# Designing a nanobody against a DUF3572 protein

The target is a DUF3572 domain-containing protein from Hyphomicrobiales, or possibly one domain of it: MIANQEEAEELAIEALGFIAQDNELTGRFLALTGLAGDDIRQAVATPGFQAGVLEFLLSHEPTLLAFCSAALKDPQQVAQAFALLPGGKHIER

The binder starts as this nanobody: QVQLVESGGGLVQAGGSLRLSCAASGFTVEDNSMYWYRQAPGKEREWVAAIFGGGFGTEYADSVKGRFTISRDNAKNTVYLQMNSLKPEDTAVYYCYVFRDRPYWGQGTQVTVSA

Structure prediction before any mutation:
Amino acid sequence: MIANQEEAEELAIEALGFIAQDNELTGRFLALTGLAGDDIRQAVATPGFQAGVLEFLLSHEPTLLAFCSAALKDPQQVAQAFALLPGGKHIER
Amino acid sequence: QVQLVESGGGLVQAGGSLRLSCAASGFTVEDNSMYWYRQAPGKEREWVAAIFGGGFGTEYADSVKGRFTISRDNAKNTVYLQMNSLKPEDTAVYYCYVFRDRPYWGQGTQVTVSA
């Protein structure tokens, strides 16, 4: 259960770490977000970046399940965390 | 096989500094995102710092930002946590963490900060 924004932020940090250690996932993430590699360090601090990381996982079920298997998370926890982060409600529409 | 071994903990007075080490084997720290967590008595384990793979940089929990620095030495396959301006509330067992096919935790190293 993800109960608050702080827990959601911690989950997003793990999700970013998952993407960052896989060259194919990194490539897809950068392509979809339009970010250059150097821009990520600045972008991590912006509101909504963390929601965007979780959205990336939620948009492709095989990737989401791979993260959840590796980090021992429930896919529902990722969806709950997304909804708790700044920018999470924007995409549900 | 993946193994993480923490060291460098100890007793230090408030305001002091310590550097923790996490020696990794079975994978390369350069290619992986690595994390520090801590657990104080009677509290849940909490995230402290991350160093990301892929050149994505580092992040810190608000409670330690500006005081702690995570880094790695790829030649030694080791991740560090430099802890400055230590406070009694930093007292905890500190754990190194990585997930690959599954989560892996080190054994932990005790840090005690006296007033």

Residues are numbered sequentially along each chain, not by an antibody scheme. The site is mostly helical and centres on target residues E10 to Q21, flanked by I40 to V44 on one side and A70 to L72 on the other. All structures and binding effects here, however plausible, are computed rather than measured. Each trial edits the binder and is compared with the baseline, the best design so far.

## CDR2 and CDR3 across the site

Q: What happens with F52Q in CDR2 and R102F in CDR3?

A: The variant ranks far lower, and the model cannot place it with confidence. In the baseline, F52 lies against target I13, L16 and G17, while R102 only grazes target A70. Polar glutamine may suit that nonpolar patch poorly, but the trial cannot separate the two edits.

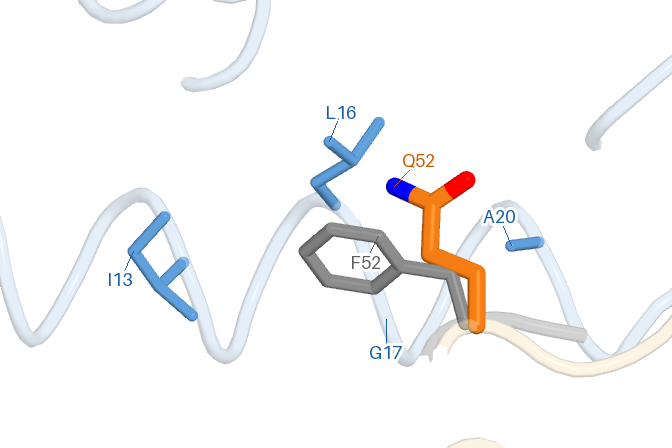
F52Q beside target I13, L16, G17 and A20, overlaid on the baseline pose, with the old side chain gray, the new one orange and target residues blue. Here and below, any dashes link polar atoms that lie close in one sampled model; the description keeps to bonds found in a majority of the models.

Q: How does A50Y in CDR2 fare together with P103N in CDR3?

A: By the model, this variant is far less likely to bind, and no reliable pose emerges. A50 sits at the edge of contact with target I13, and P103 rests on target A71 and L72. Tyrosine may be too large for the first spot, or asparagine too polar and flexible for the second.

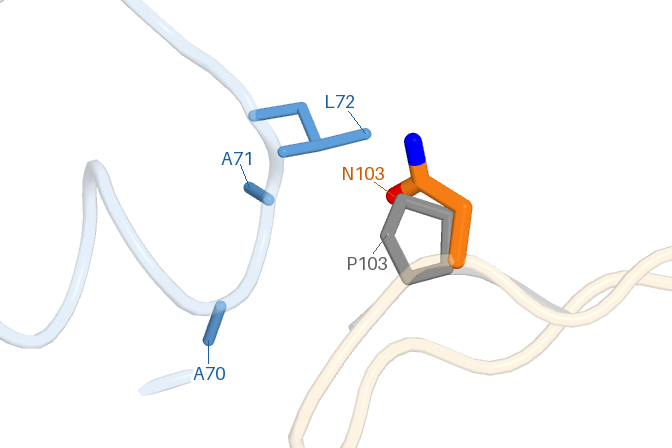
P103N near target A70, A71 and L72, overlaid on the baseline pose.

## CDR3 between target E14 and L72

Q: What does P103W do on its own?

A: Predicted affinity decreases sharply. Tryptophan leaves proline's partners, target A71 and L72, and lies against target E14. Binder Y97 loses its hydrogen bond to E14, and binder F99 its packing there. Further away, binder G55 loses its backbone hydrogen bond to target R41, although binder F56 gains target F29 and L30. The bulky ring seems to shift the whole interface.

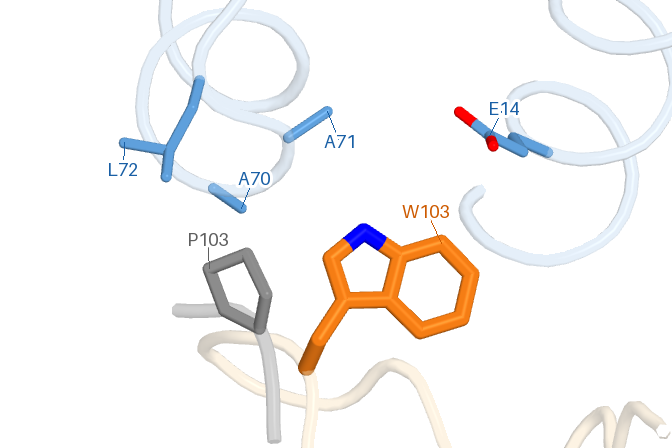
P103W with target E14, A70, A71 and L72.

Q: What is the effect of F99V in CDR3?

A: It ranks higher and becomes the baseline. Phenylalanine touches target E14, F18, F67, A70 and A71. Valine keeps only A70 and A71, along with the backbone hydrogen bond to target Q21, while binder Y35 gains a hydrogen bond to the backbone of target E14. A smaller nonpolar side chain may let its neighbours settle more comfortably against the helix.

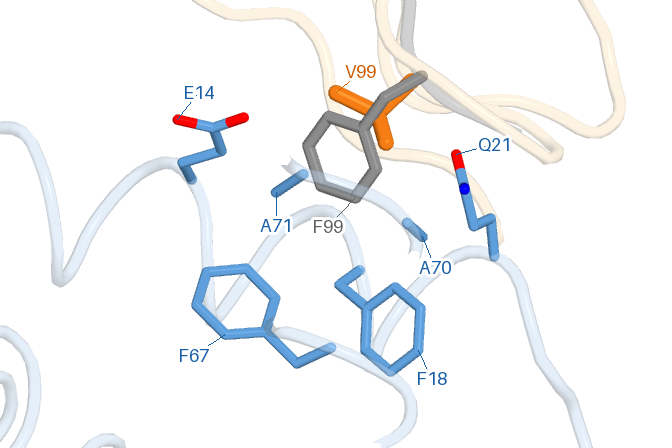
F99V with target E14, F18, Q21, F67, A70 and A71.

Q: And V99R, at the same position?

A: This edit is predicted to destabilize the complex greatly. Arginine keeps valine's contacts and adds a salt bridge to target E14 and a hydrogen bond to the backbone of target A70. However, binder Y35 and G55 lose their hydrogen bonds, and binder P103 slips off target A71. Accommodating a long, charged side chain probably costs more than the salt bridge returns.

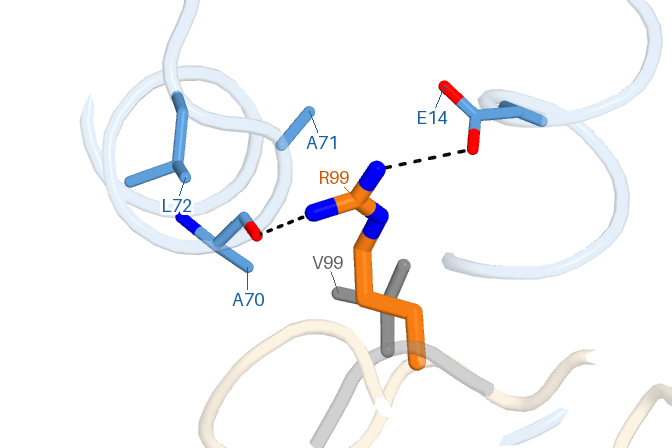
V99R with target E14, A70, A71 and L72.

## The loops around target G17, A20 and I40

Q: What comes of S33F in CDR1 combined with V99I?

A: The pair ranks far lower, with no dependable pose. S33 sits against target G17 and hydrogen-bonds to its backbone, which phenylalanine's side chain cannot do. Isoleucine adds just one carbon to V99, so S33F is the likelier cause, though neither edit is isolated here.

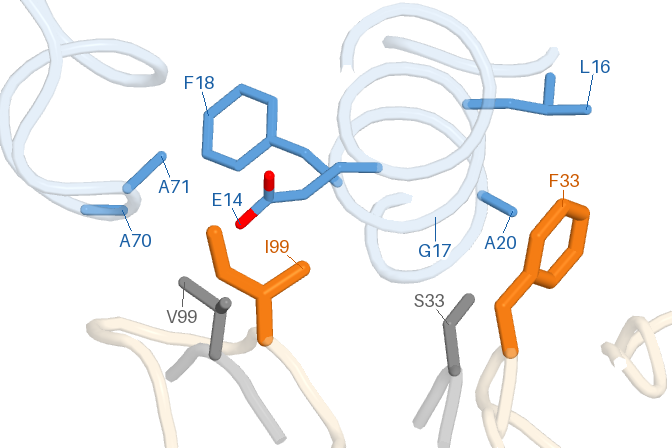
V99I and S33F with target E14, L16, G17, F18, A20, A70 and A71.

Q: How does G57L in CDR2 compare with the baseline?

A: Predicted affinity is much lower. Glycine hardly reaches target R41, whereas leucine presses on both I40 and R41. Meanwhile, binder G55 loses its hydrogen bond to R41, and binder F56 comes away from target A20 and T26. The added side chain may push the loop out of place, or deny it a backbone shape that glycine allows.

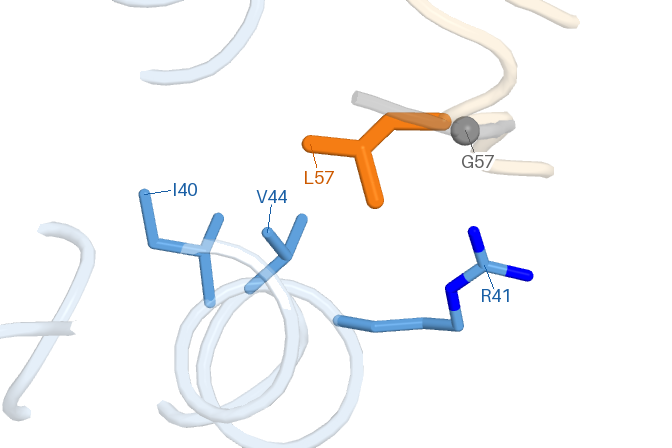
G57L with target I40, R41 and V44.

Q: What about F56H, next door?

A: Predicted affinity is essentially unchanged, so the baseline keeps F56. Histidine retains phenylalanine's contacts with target A20 and I40 and trades T26 for D39. This position appears to tolerate a smaller, more polar ring.

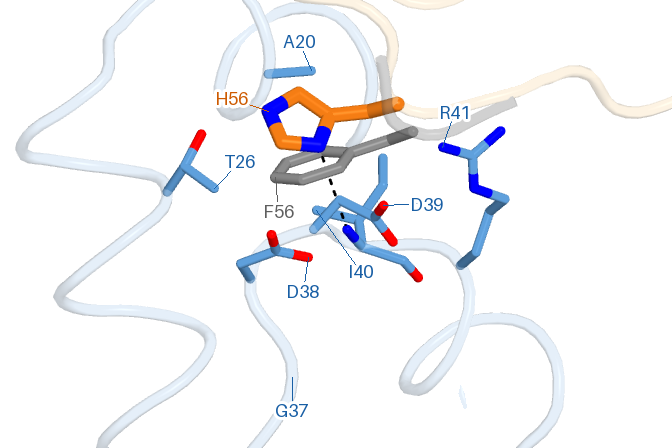
F56H with target A20, T26, G37, D38, D39, I40 and R41.

Q: What follows from S33V alone?

A: The model finds binding far less likely and offers no trustworthy pose. Valine removes the hydroxyl that bonds to the backbone of target G17 and puts a branched group where the helix approaches closely. Lost bonding or crowding could explain both this result and the earlier one involving S33F.

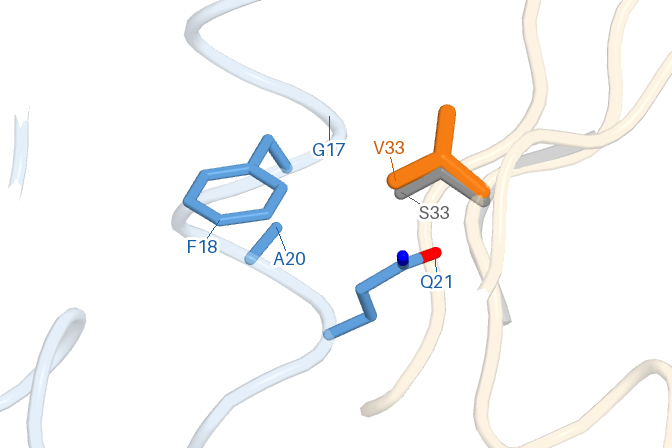
S33V near target G17, F18, A20 and Q21, overlaid on the baseline pose.

Q: Where does G53A in CDR2 leave the design?

A: Predicted affinity increases, and A53 joins V99 in the baseline. Glycine only skims target A20, while alanine packs against both A20 and Q21. The methyl group plausibly fills a small gap, and it may also steady the loop.

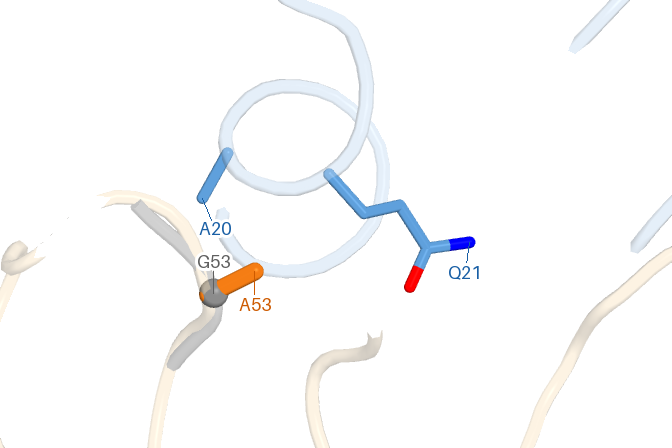
G53A with target A20 and Q21.

Q: What do F56W and G57L do together?

A: They rank far below the baseline. F56 touches target L16, A20, T26 and I40, of which tryptophan keeps only I40. Leucine contacts target I40, R41 and V44, and binder G55 again loses its hydrogen bond. G57L alone brings a large drop on the earlier baseline, so it may be enough to explain this one.

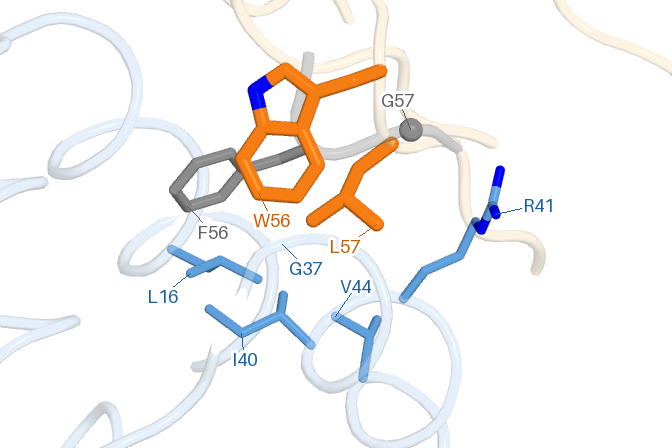
F56W and G57L with target L16, G37, I40, R41 and V44, the previous binder overlaid on the new pose.

## CDR1 and its neighbours along target I13 to Q21

Q: How does the design respond to Y35F in CDR1 with F52L?

A: Its predicted affinity is lower. F35 still lies on target I13 and E14 but lacks the hydroxyl that bonds to the E14 backbone. L52 keeps target L16 and loses I13 and G17, while binder N32 gains contact with target Q21. A flat ring at 52 may cover the exposed helix at G17 better than leucine, but either edit could be responsible.

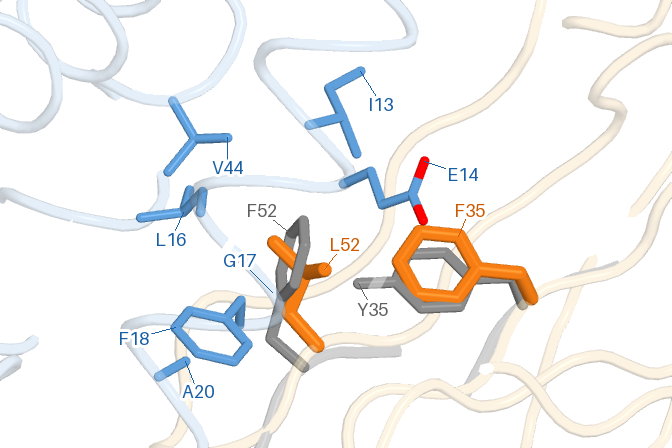
F52L and Y35F with target I13, E14, L16, G17, F18, A20 and V44.

Q: What is the outcome of N32Y in CDR1?

A: The ranking is about level, and N32 stays. Asparagine just brushes target Q21, and tyrosine packs against it. Extra contact with this polar side chain seems to be worth little.

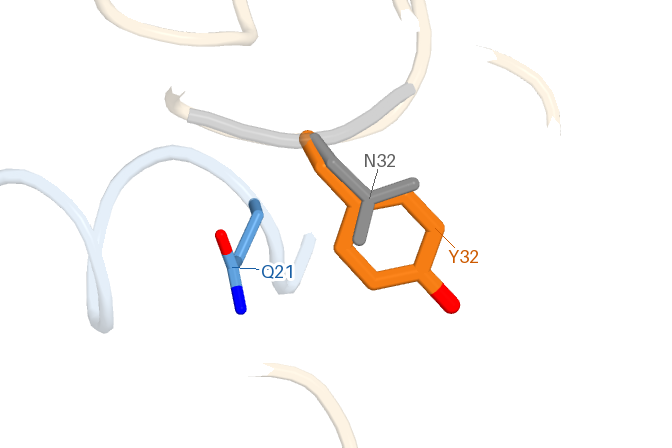
N32Y with target Q21.

Q: What happens when the CDR2 edit is F56E?

A: Predicted affinity holds roughly steady, and the baseline stands. Glutamate gives up the packing on target L16, A20, T26 and I40 and makes only marginal contact with target R41. Binder G55 loses its hydrogen bond, while binder F52 picks up I40. That gain may compensate in part, but the contacts do not really explain why so much loss costs so little.

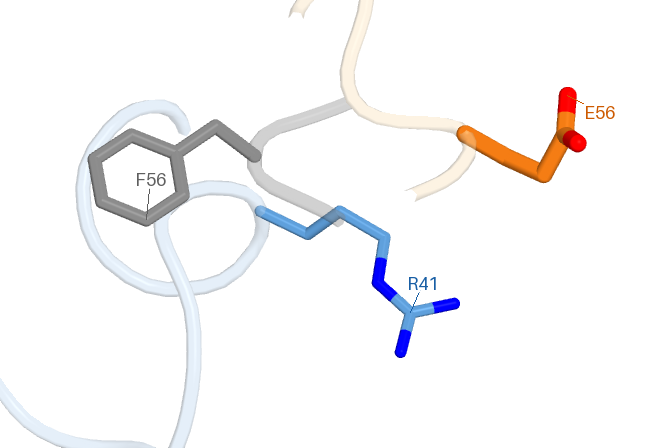
F56E near target R41, with the previous binder overlaid on the new pose.

Q: What results from Y35M together with G55E in CDR2?

A: The pair is predicted to stabilize the complex, and both edits are carried forward. Methionine keeps the packing on target I13 and E14 without tyrosine's hydrogen bond. E55 loses glycine's backbone bond to target R41 and only grazes target G37 and I40. Binder F56 now reaches target F29 and L30, and binder N32 meets target Q21. Flexible methionine may fit the helix better, or E55 may reposition CDR2; neither edit can take the credit alone.

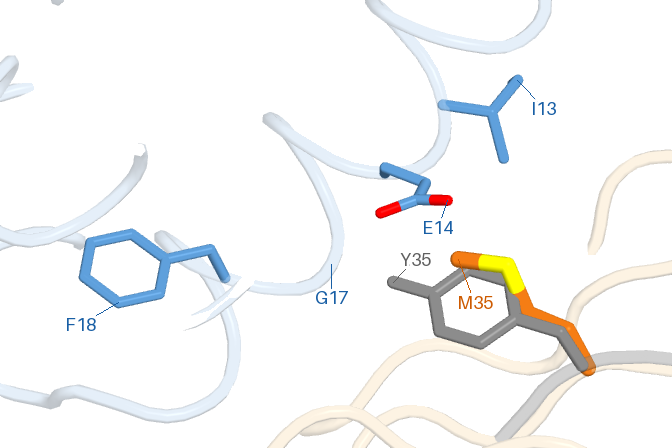
Y35M with target I13, E14, G17 and F18.

Q: How does M35Y fare when paired with P103H?

A: The variant ranks lower. Tyrosine regains the hydrogen bond to the backbone of target E14 but loses methionine's contact with I13. Histidine keeps target L72, loses A71 and forms a backbone-to-backbone hydrogen bond with A70, while binder V99 gains contact with E14. The new bonds may not repay the lost nonpolar packing, though each edit's share is unknown.

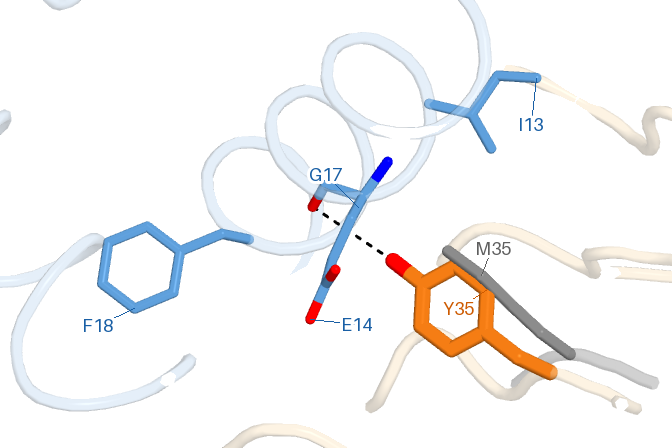
M35Y with target I13, E14, G17 and F18.

## The whole interface

The best design carries Y35M, G53A, G55E and F99V, ranks far higher than the start and has a confidently predicted interface. Its sequence is: QVQLVESGGGLVQAGGSLRLSCAASGFTVEDNSMMWYRQAPGKEREWVAAIFAGEFGTEYADSVKGRFTISRDNAKNTVYLQMNSLKPEDTAVYYCYVVRDRPYWGQGTQVTVSA

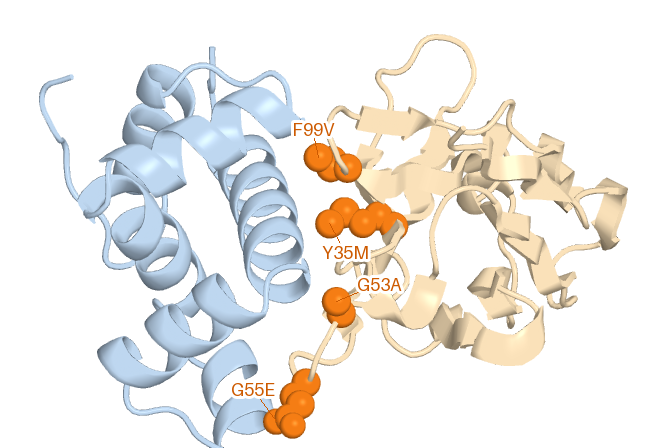
The whole final complex, with the target pale blue, the binder pale orange and side chains that differ from the start as orange spheres.

The predictions favor a close fit along the target helix from E10 to Q21. Binder S33 supplies a small hydroxyl side chain at target G17, and A53 a methyl at A20 and Q21. Binder M35, W47 and F52 form a nonpolar cover around target I13, and Y37 and Y97 hydrogen-bond to target E14. Of these, W47, Y37 and Y97 are never edited, and F52 and position 35 change only in pairs, so their individual worth is less certain.

At target A70 to L72, the predictions favor compact nonpolar side chains, namely binder V99 and P103. Binder position 57 is best left as glycine, while 56 accepts histidine or glutamate and 32 accepts tyrosine with little change.

They argue against valine and probably larger groups at binder position 33, leucine at 57, arginine at 99 and tryptophan at 103. A new salt bridge or extra packing is not enough when it displaces neighbouring residues from the target.